# Reshaping a Nanobody Interface on a Molybdopterin Synthase Sulfur Carrier Subunit

## The starting design and how it sits

The target is the molybdopterin synthase sulfur carrier subunit from Planctomycetaceae, a small protein that delivers sulfur during molybdenum cofactor synthesis. The binder is a nanobody of 120 residues. All structures and binding effects described here are computer predictions; none of these proteins was made or tested.

Target sequence: MKVHLTLFAAAQELAGAKTIELDFEQEQINLHELRSALTEKFPAMSALAPHLLFAAGTDYLPPESIITDGDQLVCFPPVSGG

Starting nanobody sequence: QVQLQESGGGLVQAGGSLRLSCAASGSTSSIFGMGWYRQAPGKEREQVAGIPYDDGTKYADSVKGRFTISRDNDTVYLQMNSLKPEDTAVYYCAANTDFERLRLGRYDYWGQGTQVTVSS

This is the structural model for those sequences.
Amino acid sequence: MKVHLTLFAAAQELAGAKTIELDFEQEQINLHELRSALTEKFPAMSALAPHLLFAAGTDYLPPESIITDGDQLVCFPPVSGG
Amino acid sequence: QVQLQESGGGLVQAGGSLRLSCAASGSTSSIFGMGWYRQAPGKEREQVAGIPYDDGTKYADSVKGRFTISRDNDTVYLQMNSLKPEDTAVYYCAANTDFERLRLGRYDYWGQGTQVTVSS
């Protein structure tokens, strides 16, 4: 299956790309598997990946979310108190 | 932070076309959505078109079928066809830089504006 991510802020900077496509052998994955794939593809994200937020459209993905083929998601770090 | 610079405004006869451009600079990785607003003298600023990061361009009813918003990375465009004198206004580029503003349809960065004047 394929997942399309649009990346923002530090996620975009560490990936060096605004959009990425990730491939999986499974037909469905969870967010843990997605975070693992991100750190495998982009080792520089290892510290950030556990904190990344994911959304579909304008809806945050809860921790239990299942991701399927062709899902278009966004990925961004949490807003820090600055 | 983020700076927005509009271009492409001017004087055009009714029925004509203009293409506005807006280039973003600065912390552009944080830009979620972009859009175009306009303000005619004595009127409140109104959204003309919006383009979020996802599928879902939006248009004011008064411009549907005549205006097209598009985006290429950090540049947003507004193609304006079949212009009417009622389209005369200052046009502003806008951007939102966090997910919550995107969800609420709110913008935190604005350009200085470019004048569009449509003569009858």
């Amino acid at each position: 299956m394929k997942v399309h991510l649009t990346l923002f802020a530090a996620a975009q900077e560490l990936a060096g790309a605004k959009t990425i496509e990730l491939d999986f052998e499974q037909e469905q994955i969870n967010l843990h598997e997605l975070r693992s794939a991100l750190t495998e593809k982009f080792p520089a994200m290892s510290a950030l990946a556990p904190h990344l937020l994911f959304a579909a459209g304008t809806d945050y993905l809860p921790p239990e979310s299942i991701i399927t083929d062709g899902d278009q998601l966004v990925c961004f770090p949490p807003v820090s108190g600055g | 932070q983020v700076q927005l610079q509009e271009s492409g405004g001017g004087l055009v006869q009714a029925g004509g076309s203009l293409r506005l451009s807006c280039a973003a600079s600065g912390s552009t990785s944080s830009i979620f959505g972009m859009g175009w607003y306009r303000q005619a003298p004595g009127k409140e600023r109104e959204q003309v078109a919006g383009i979020p990061y996802d599928d879902g361009t939006k248009y004011a009813d008064s411009v549907k079928g005549r205006f097209t918003i598009s985006r290429d990375n950090d540049t947003v465009y507004l193609q304006m066809n079949s212009l009417k004198p009622e389209d005369t206004a200052v046009y502003y580029c806008a951007a939102n830089t966090d997910f919550e503003r995107l969800r609420l349809g709110r913008y935190d960065y604005w350009g200085q504006g470019t004048q569009v004047t449509v003569s009858s």

Both chains are numbered sequentially from their first residue, so the nanobody numbers do not follow a standard antibody scheme.

In the starting model, three nanobody loops meet the target. In CDR1, Ser29 pairs backbone to backbone with target Ala9, hydrogen-bonds to target Glu13 and lies against Ala9 and Gln12, while Phe32 rests on target Phe8 and Phe76. In CDR2, Tyr53 covers target Phe8, Gly57 and Val74, and its side chain hydrogen-bonds to the backbone of Gly57. In CDR3, Phe99 fills a patch formed by target Ala55, Thr58, Tyr60 and Phe76. Nearby, Glu100 hydrogen-bonds to target Tyr60, and the Arg103 side chain bonds to the backbone of target Thr58. One framework residue, Arg71, sits near target Lys18, a pairing of like charges.

Each variant below was built on the baseline, the best design up to that point, and compared with it. The baseline changes only when a variant is predicted to be better.

## Y53D + F99I

This variant changed two aromatic residues of the nanobody. Tyr53 covered target Phe8, Gly57 and Val74 and bonded to the Gly57 backbone; Phe99 contacted target Ala55, Thr58, Tyr60 and Phe76. The pair is predicted to bind far more weakly, and the baseline stayed as it was. The model gave no reliable placement for the variant, so its new contacts cannot be described. A likely reason is the loss of two aromatic rings from a largely nonpolar surface, though the two effects cannot be separated.

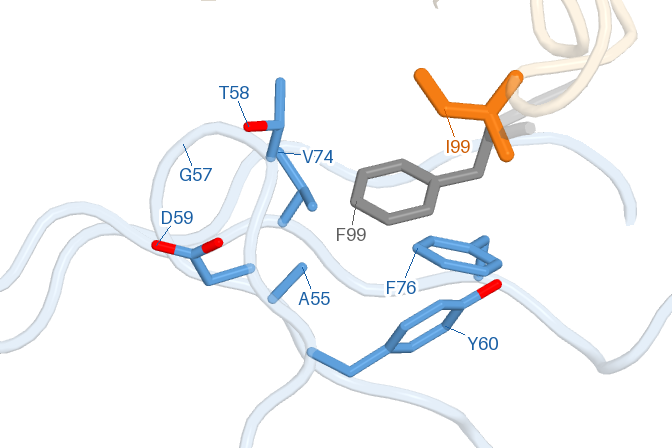
Close-up of F99I laid onto the earlier design's pose, with the old side chain gray, the new one orange and target residues, including Ala55, Thr58, Tyr60 and Phe76, blue. In every panel, a dashed line is a polar contact in that particular model; the description keeps to bonds found in a majority of the models.

## S29A + Y53D

Here the Tyr53 substitution came with a change in CDR1. Ser29 made the backbone pairing with target Ala9 and the hydrogen bond to target Glu13, and it also touched Gln12. The combination was strongly disfavored by the calculation, and the baseline was kept. Again, no dependable pose emerged. Aspartate puts a negative charge where an aromatic ring had met target Phe8 and Val74, which probably hurts, but this variant alone cannot show how much Ala29 contributed.

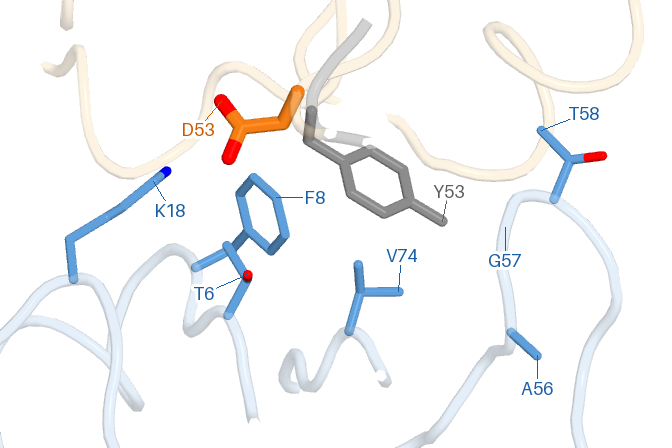
Close-up of Y53D, with target residues including Phe8, Gly57, Thr58 and Val74.

## F32T + Y53R

Phe32 lay against target Phe8 and Phe76, next to the surface covered by Tyr53. This variant replaced the first with a small polar residue and the second with a long, charged one. Predicted affinity decreases greatly, and neither substitution was carried forward. The binding position could not be modelled with confidence. Both changes remove an aromatic ring facing target Phe8, which may explain the result, but their shares remain unknown.

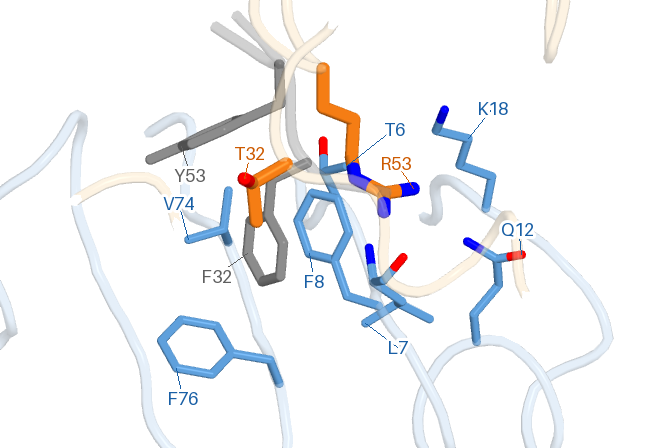
Close-up of F32T and Y53R laid onto the earlier design's pose, with target residues including Phe8, Lys18, Val74 and Phe76.

## I31S + F99E

Ile31 in CDR1 made only marginal contact with target Phe8, whereas Phe99 in CDR3 was buried against Ala55, Thr58, Tyr60 and Phe76. The double substitution is predicted to be very damaging, so the baseline was unchanged. The model offered no settled arrangement to examine. Glutamate is charged and poorly suited to a mostly nonpolar patch, a plausible cause, although the loss of Ile31 may also have counted.

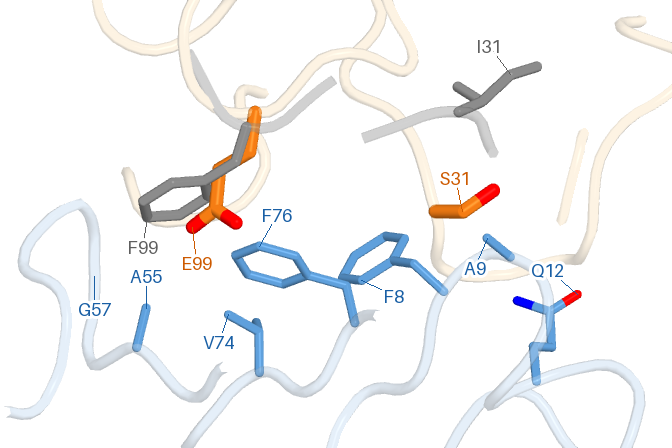
Close-up of I31S and F99E laid onto the earlier design's pose, with target residues including Phe8, Ala55, Val74 and Phe76.

## F32W + P52S

Phe32 touched target Phe8 and Phe76; Pro52, in CDR2, had no steady contact with the target. This variant is predicted to bind more tightly, by a plain margin, and became the new baseline, carrying Trp32 and Ser52. Trp32 keeps both phenylalanine contacts and adds target Val74, while Tyr53 no longer touches Gly57. The larger aromatic surface of tryptophan probably helps, but Ser52 changed at the same time and its effect is not isolated.

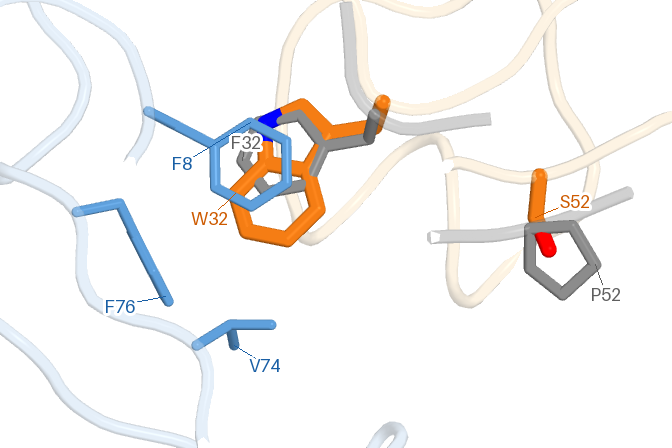
Close-up of F32W and P52S, with target residues Phe8, Val74 and Phe76.

## S29W + E100L

Ser29 held its backbone pairing with target Ala9 and its hydrogen bond to Glu13. On the CDR3 side, Glu100 hydrogen-bonded to target Tyr60 and lay against it. Changing both is predicted to weaken binding severely, and the baseline did not move. No trustworthy pose was available. Tryptophan is far bulkier than serine, and leucine cannot hydrogen-bond through its side chain; either change could be responsible.

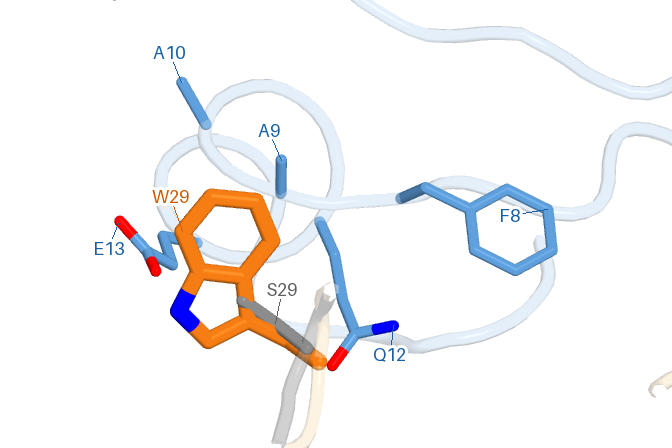
Close-up of S29W laid onto the earlier design's pose, with target residues Phe8, Ala9, Ala10, Gln12 and Glu13.

## D98S

Asp98, in CDR3, only grazed target Val79. Its replacement by serine is predicted to be tolerated, with essentially no change in affinity, and the baseline kept Asp98. Ser98 makes the same marginal contact. With so little touching the target here, losing the negative charge appears to matter little.

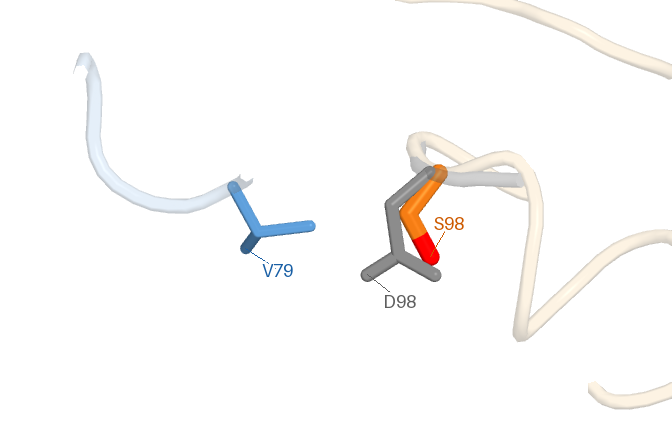
Close-up of D98S, with target residue Val79.

## Y53T

In the current baseline, Tyr53 rested on target Phe8 and Val74. This variant tested threonine there, with no other substitution. It is predicted to bind far more weakly, and Tyr53 was retained. The variant's pose was too uncertain to read contacts from. Because this change stood alone, the loss can be assigned to position 53. Threonine has no aromatic ring and much less surface to offer Phe8 and Val74, the likely reason.

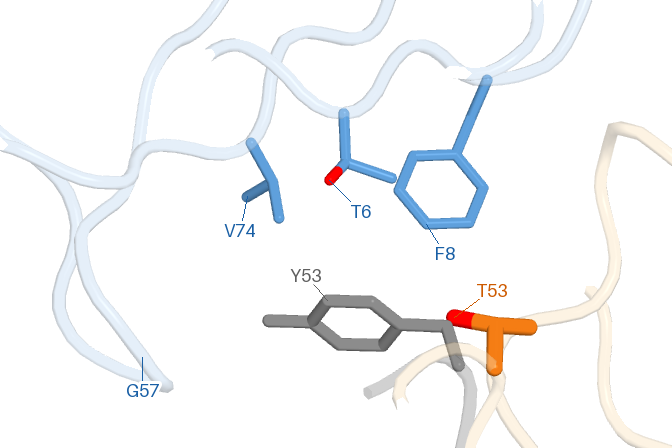
Close-up of Y53T laid onto the earlier design's pose, with target residues Thr6, Phe8, Gly57 and Val74.

## Y53P

The same tyrosine, with the same contacts to target Phe8 and Val74, was next replaced by proline. The calculation disfavored this single substitution just as heavily, leaving the baseline intact. The model could not settle on a pose. Proline is nonpolar yet lacks an aromatic ring, which suggests that greasiness alone is not enough at this position.

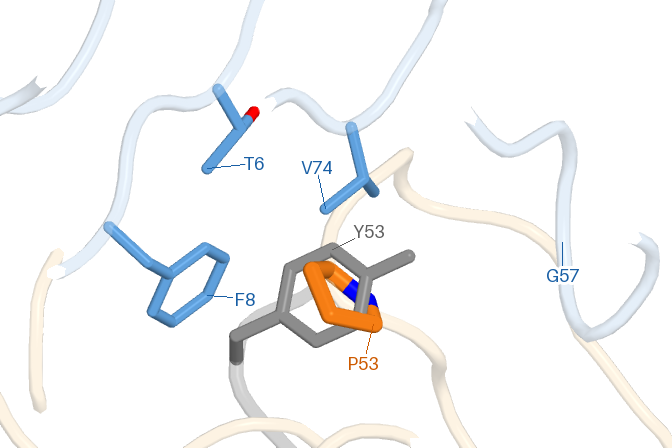
Close-up of Y53P, with target residues Thr6, Phe8, Gly57 and Val74.

## Y109T

Tyr109 lies late in CDR3 and had no steady contact with the target. Exchanging it for threonine left predicted affinity about where it was, and the baseline kept the tyrosine. Thr109 likewise makes no steady contact. The simplest inference is that this side chain is not part of the working interface.

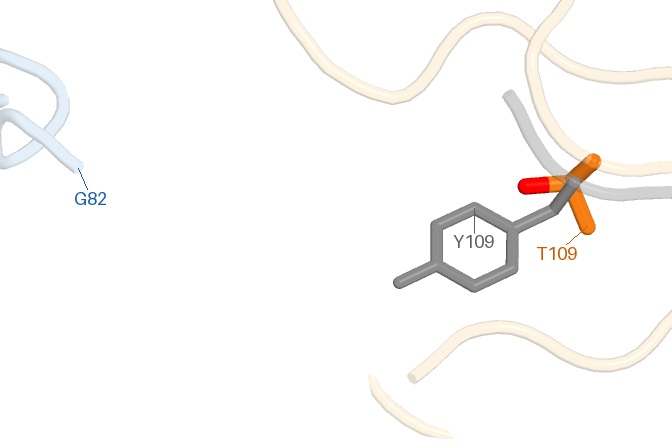
Close-up of Y109T, with target residue Gly82.

## W32F

This variant returned position 32 to phenylalanine while leaving Ser52 in place. Trp32 had been touching target Phe8, Val74 and Phe76. Predicted affinity decreases plainly, so Trp32 stayed. Phe32 keeps the two phenylalanine contacts but loses Val74; a new contact between nanobody Arg103 and target Tyr60 did not make up the difference. With Ser52 present, then, tryptophan is favored over phenylalanine, probably for its larger aromatic surface.

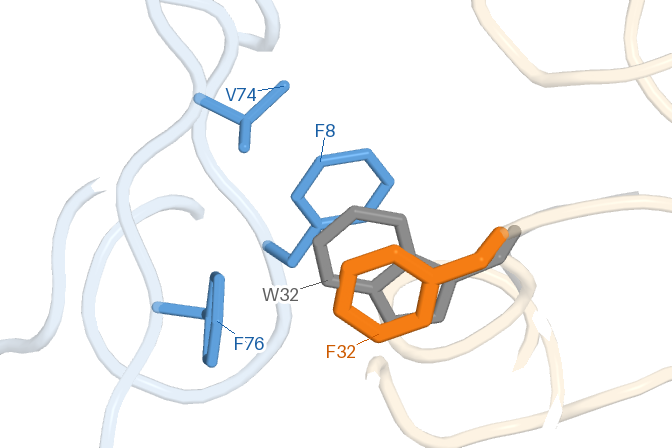
Close-up of W32F, with target residues Phe8, Val74 and Phe76.

## S30V + Y53N

Ser30 had only slight contact with target Ala9, while Tyr53 covered Phe8 and Val74. Together, these substitutions are predicted to be highly damaging, and the baseline was kept. No pose could be relied upon. Asparagine is polar and has no aromatic ring, which fits the losses seen with threonine and proline alone; any effect of Val30 is hidden.

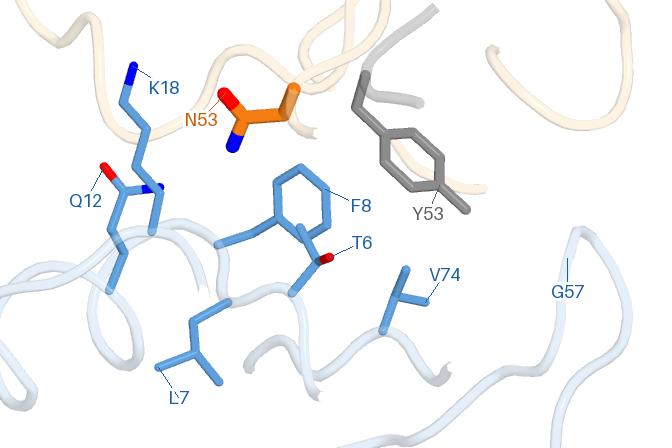
Close-up of Y53N, with target residues including Phe8, Lys18, Gly57 and Val74.

## R103W

The Arg103 side chain hydrogen-bonded to the backbone of target Thr58 and lay against that residue. Tryptophan in its place is predicted to bind far more weakly, so arginine remained. The new contacts could not be modelled reliably. Tryptophan is large but lacks arginine's charge and much of its hydrogen-bonding capacity, so it may not replace the bond to Thr58.

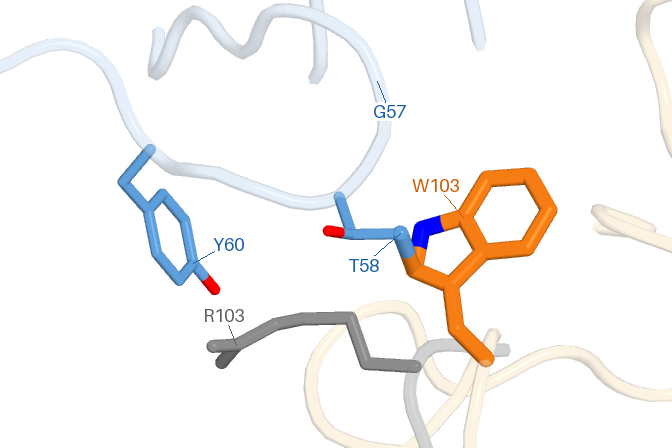
Close-up of R103W, with target residues Gly57, Thr58 and Tyr60.

## S30D + I31R

These CDR1 neighbors both sat at the edge of the interface, Ser30 beside target Ala9 and Ile31 beside target Phe8, each with minimal contact. Introducing a charge at both was strongly disfavored by the calculation, and neither was adopted. The predicted pose was not dependable. Charged side chains next to nonpolar target residues are a reasonable suspect, but the variant does not say which one mattered.

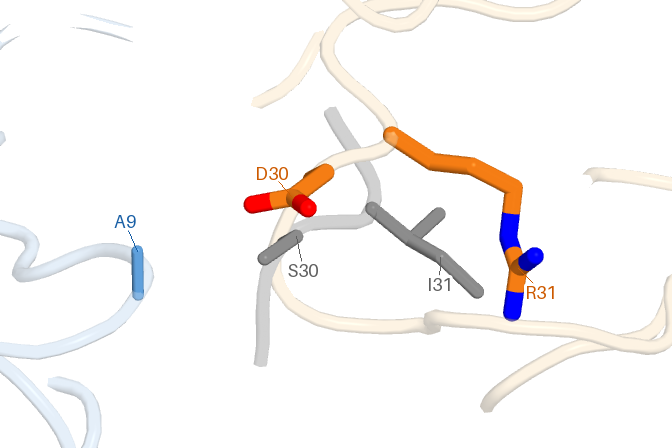
Close-up of S30D and I31R, with target residue Ala9.

## L104S + R106E

Neither Leu104 nor Arg106, both in CDR3, had a steady contact with the target. The pair of substitutions is predicted to be advantageous, by a plain margin, and entered the baseline alongside Trp32 and Ser52. Ser104 and Glu106 make no steady target contacts either. The contacts therefore do not explain the gain, and it cannot be divided between the two.

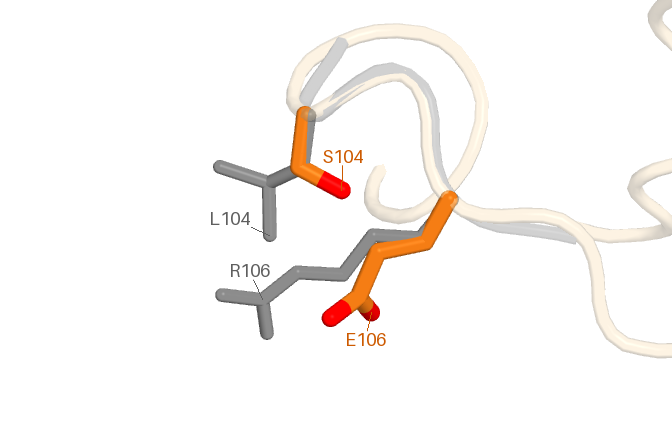
Close-up of L104S and R106E, with no target residue close enough to be drawn.

## S29G + W32I

Ser29 still offered its backbone pairing with target Ala9 and its bond to Glu13, and Trp32 still covered Phe8, Val74 and Phe76. Replacing both is predicted to reduce affinity severely; the baseline was unchanged. No convincing pose was found. Glycine has no side chain to reach Glu13, and isoleucine has no aromatic ring, so both losses may contribute.

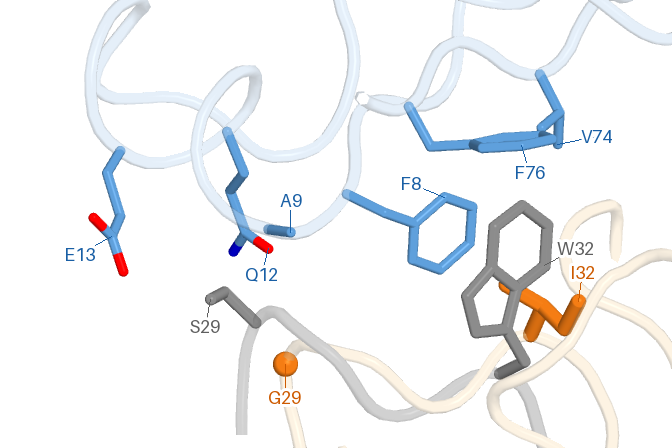
Close-up of S29G and W32I, with target residues including Phe8, Ala9, Glu13, Val74 and Phe76.

## S29A

This single substitution removed only the hydroxyl of Ser29, the residue contacting target Ala9, Gln12 and Glu13. The variant is predicted to bind plainly more weakly, and serine was kept. Ala29 preserves the backbone pairing with Ala9 and still touches Ala9 and Gln12, but the hydrogen bond to Glu13 is gone. Its loss is the likeliest reason, since alanine's side chain cannot form one.

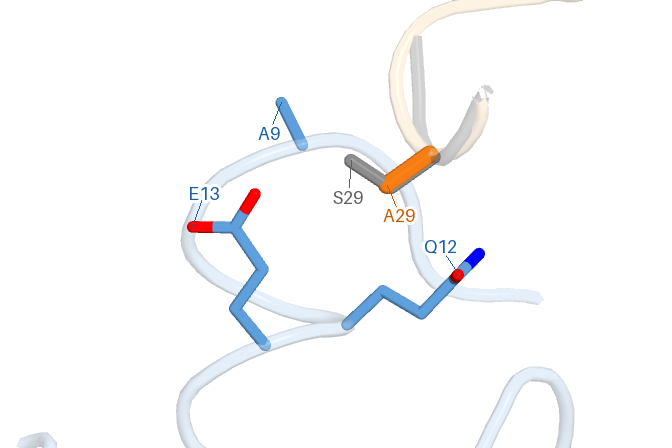
Close-up of S29A, with target residues Ala9, Gln12 and Glu13.

## I31L + W32F

Ile31 grazed target Phe8, and Trp32 spanned Phe8, Val74 and Phe76. Changing both gives a much lower predicted affinity, so the baseline held. Leu31 still has only a marginal contact with Phe8, and Phe32 again loses Val74. The smaller aromatic surface at position 32 probably contributes, but the contacts do not account for so large a drop, and the role of Leu31 remains open.

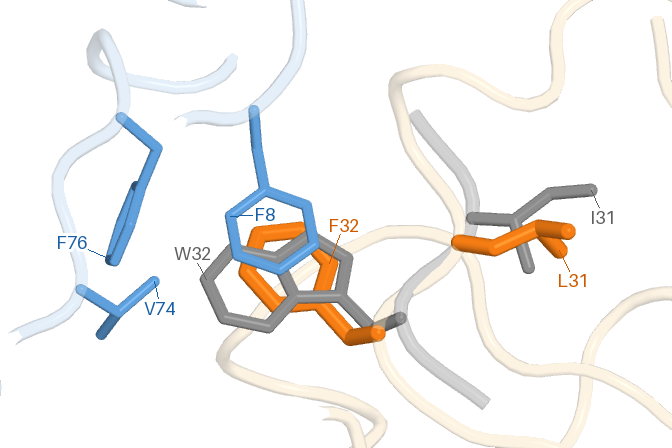
Close-up of I31L and W32F, with target residues Phe8, Val74 and Phe76.

## L102F

Leu102, in CDR3, made no steady contact with the target. Phenylalanine there is favored by the calculation, plainly so, and it joined the baseline. Phe102 now rests against target Thr58, and nanobody Tyr53 gains a contact with target Thr6. The larger aromatic side chain probably helps by reaching a surface that leucine did not.

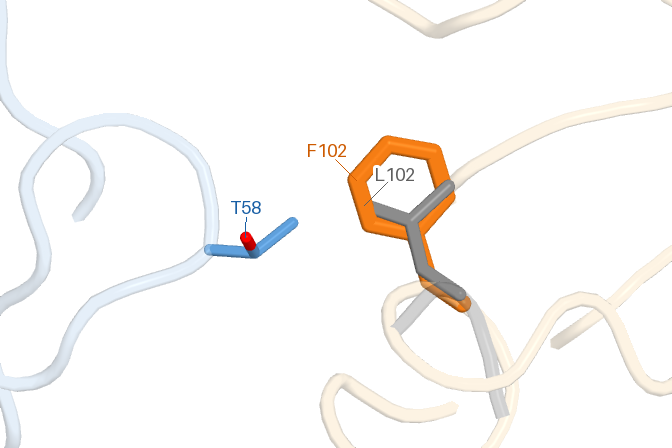
Close-up of L102F, with target residue Thr58.

## The final design

The overall best is this last variant, which combines F32W, P52S, L102F, L104S and R106E. It is predicted to bind far more tightly than the starting design, and its modelled interface is confident.

Final nanobody sequence: QVQLQESGGGLVQAGGSLRLSCAASGSTSSIWGMGWYRQAPGKEREQVAGISYDDGTKYADSVKGRFTISRDNDTVYLQMNSLKPEDTAVYYCAANTDFERFRSGEYDYWGQGTQVTVSS

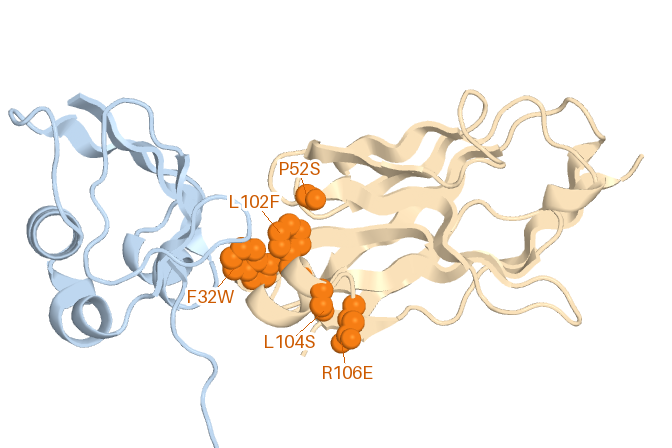
The whole final complex, with the target pale blue, the nanobody pale orange and the side chains that differ from the start shown as orange spheres.

## What this target wants from a binder

The predictions favor aromatic side chains over the target's nonpolar surface. At nanobody position 53, tyrosine facing target Phe8 and Val74 should be kept: threonine and proline each failed alone in the calculation, and aspartate, arginine and asparagine did so in combinations. At position 32, tryptophan is preferred to phenylalanine, while threonine and isoleucine appeared only in heavily disfavored pairs. Phe99 looks well matched to the patch around target Ala55, Tyr60 and Phe76, but isoleucine and glutamate were tested there only alongside other changes, so its importance is less certain.

Around this aromatic core, specific polar contacts seem to matter. Position 29 favors serine, small and able to hydrogen-bond to target Glu13. Position 103 favors arginine over tryptophan, consistent with its bond to the Thr58 backbone. Glu100 bonds to target Tyr60, but its value was never isolated. Position 102 rewards phenylalanine, which reaches Thr58.

Charges at positions 30 and 31 are best avoided as a pair. Positions 98 and 109 tolerated the single changes tried, so they offer some freedom. Finally, the predicted gain from Ser104 and Glu106 is a reminder that residues without target contacts can still affect the outcome, even when the model does not show why.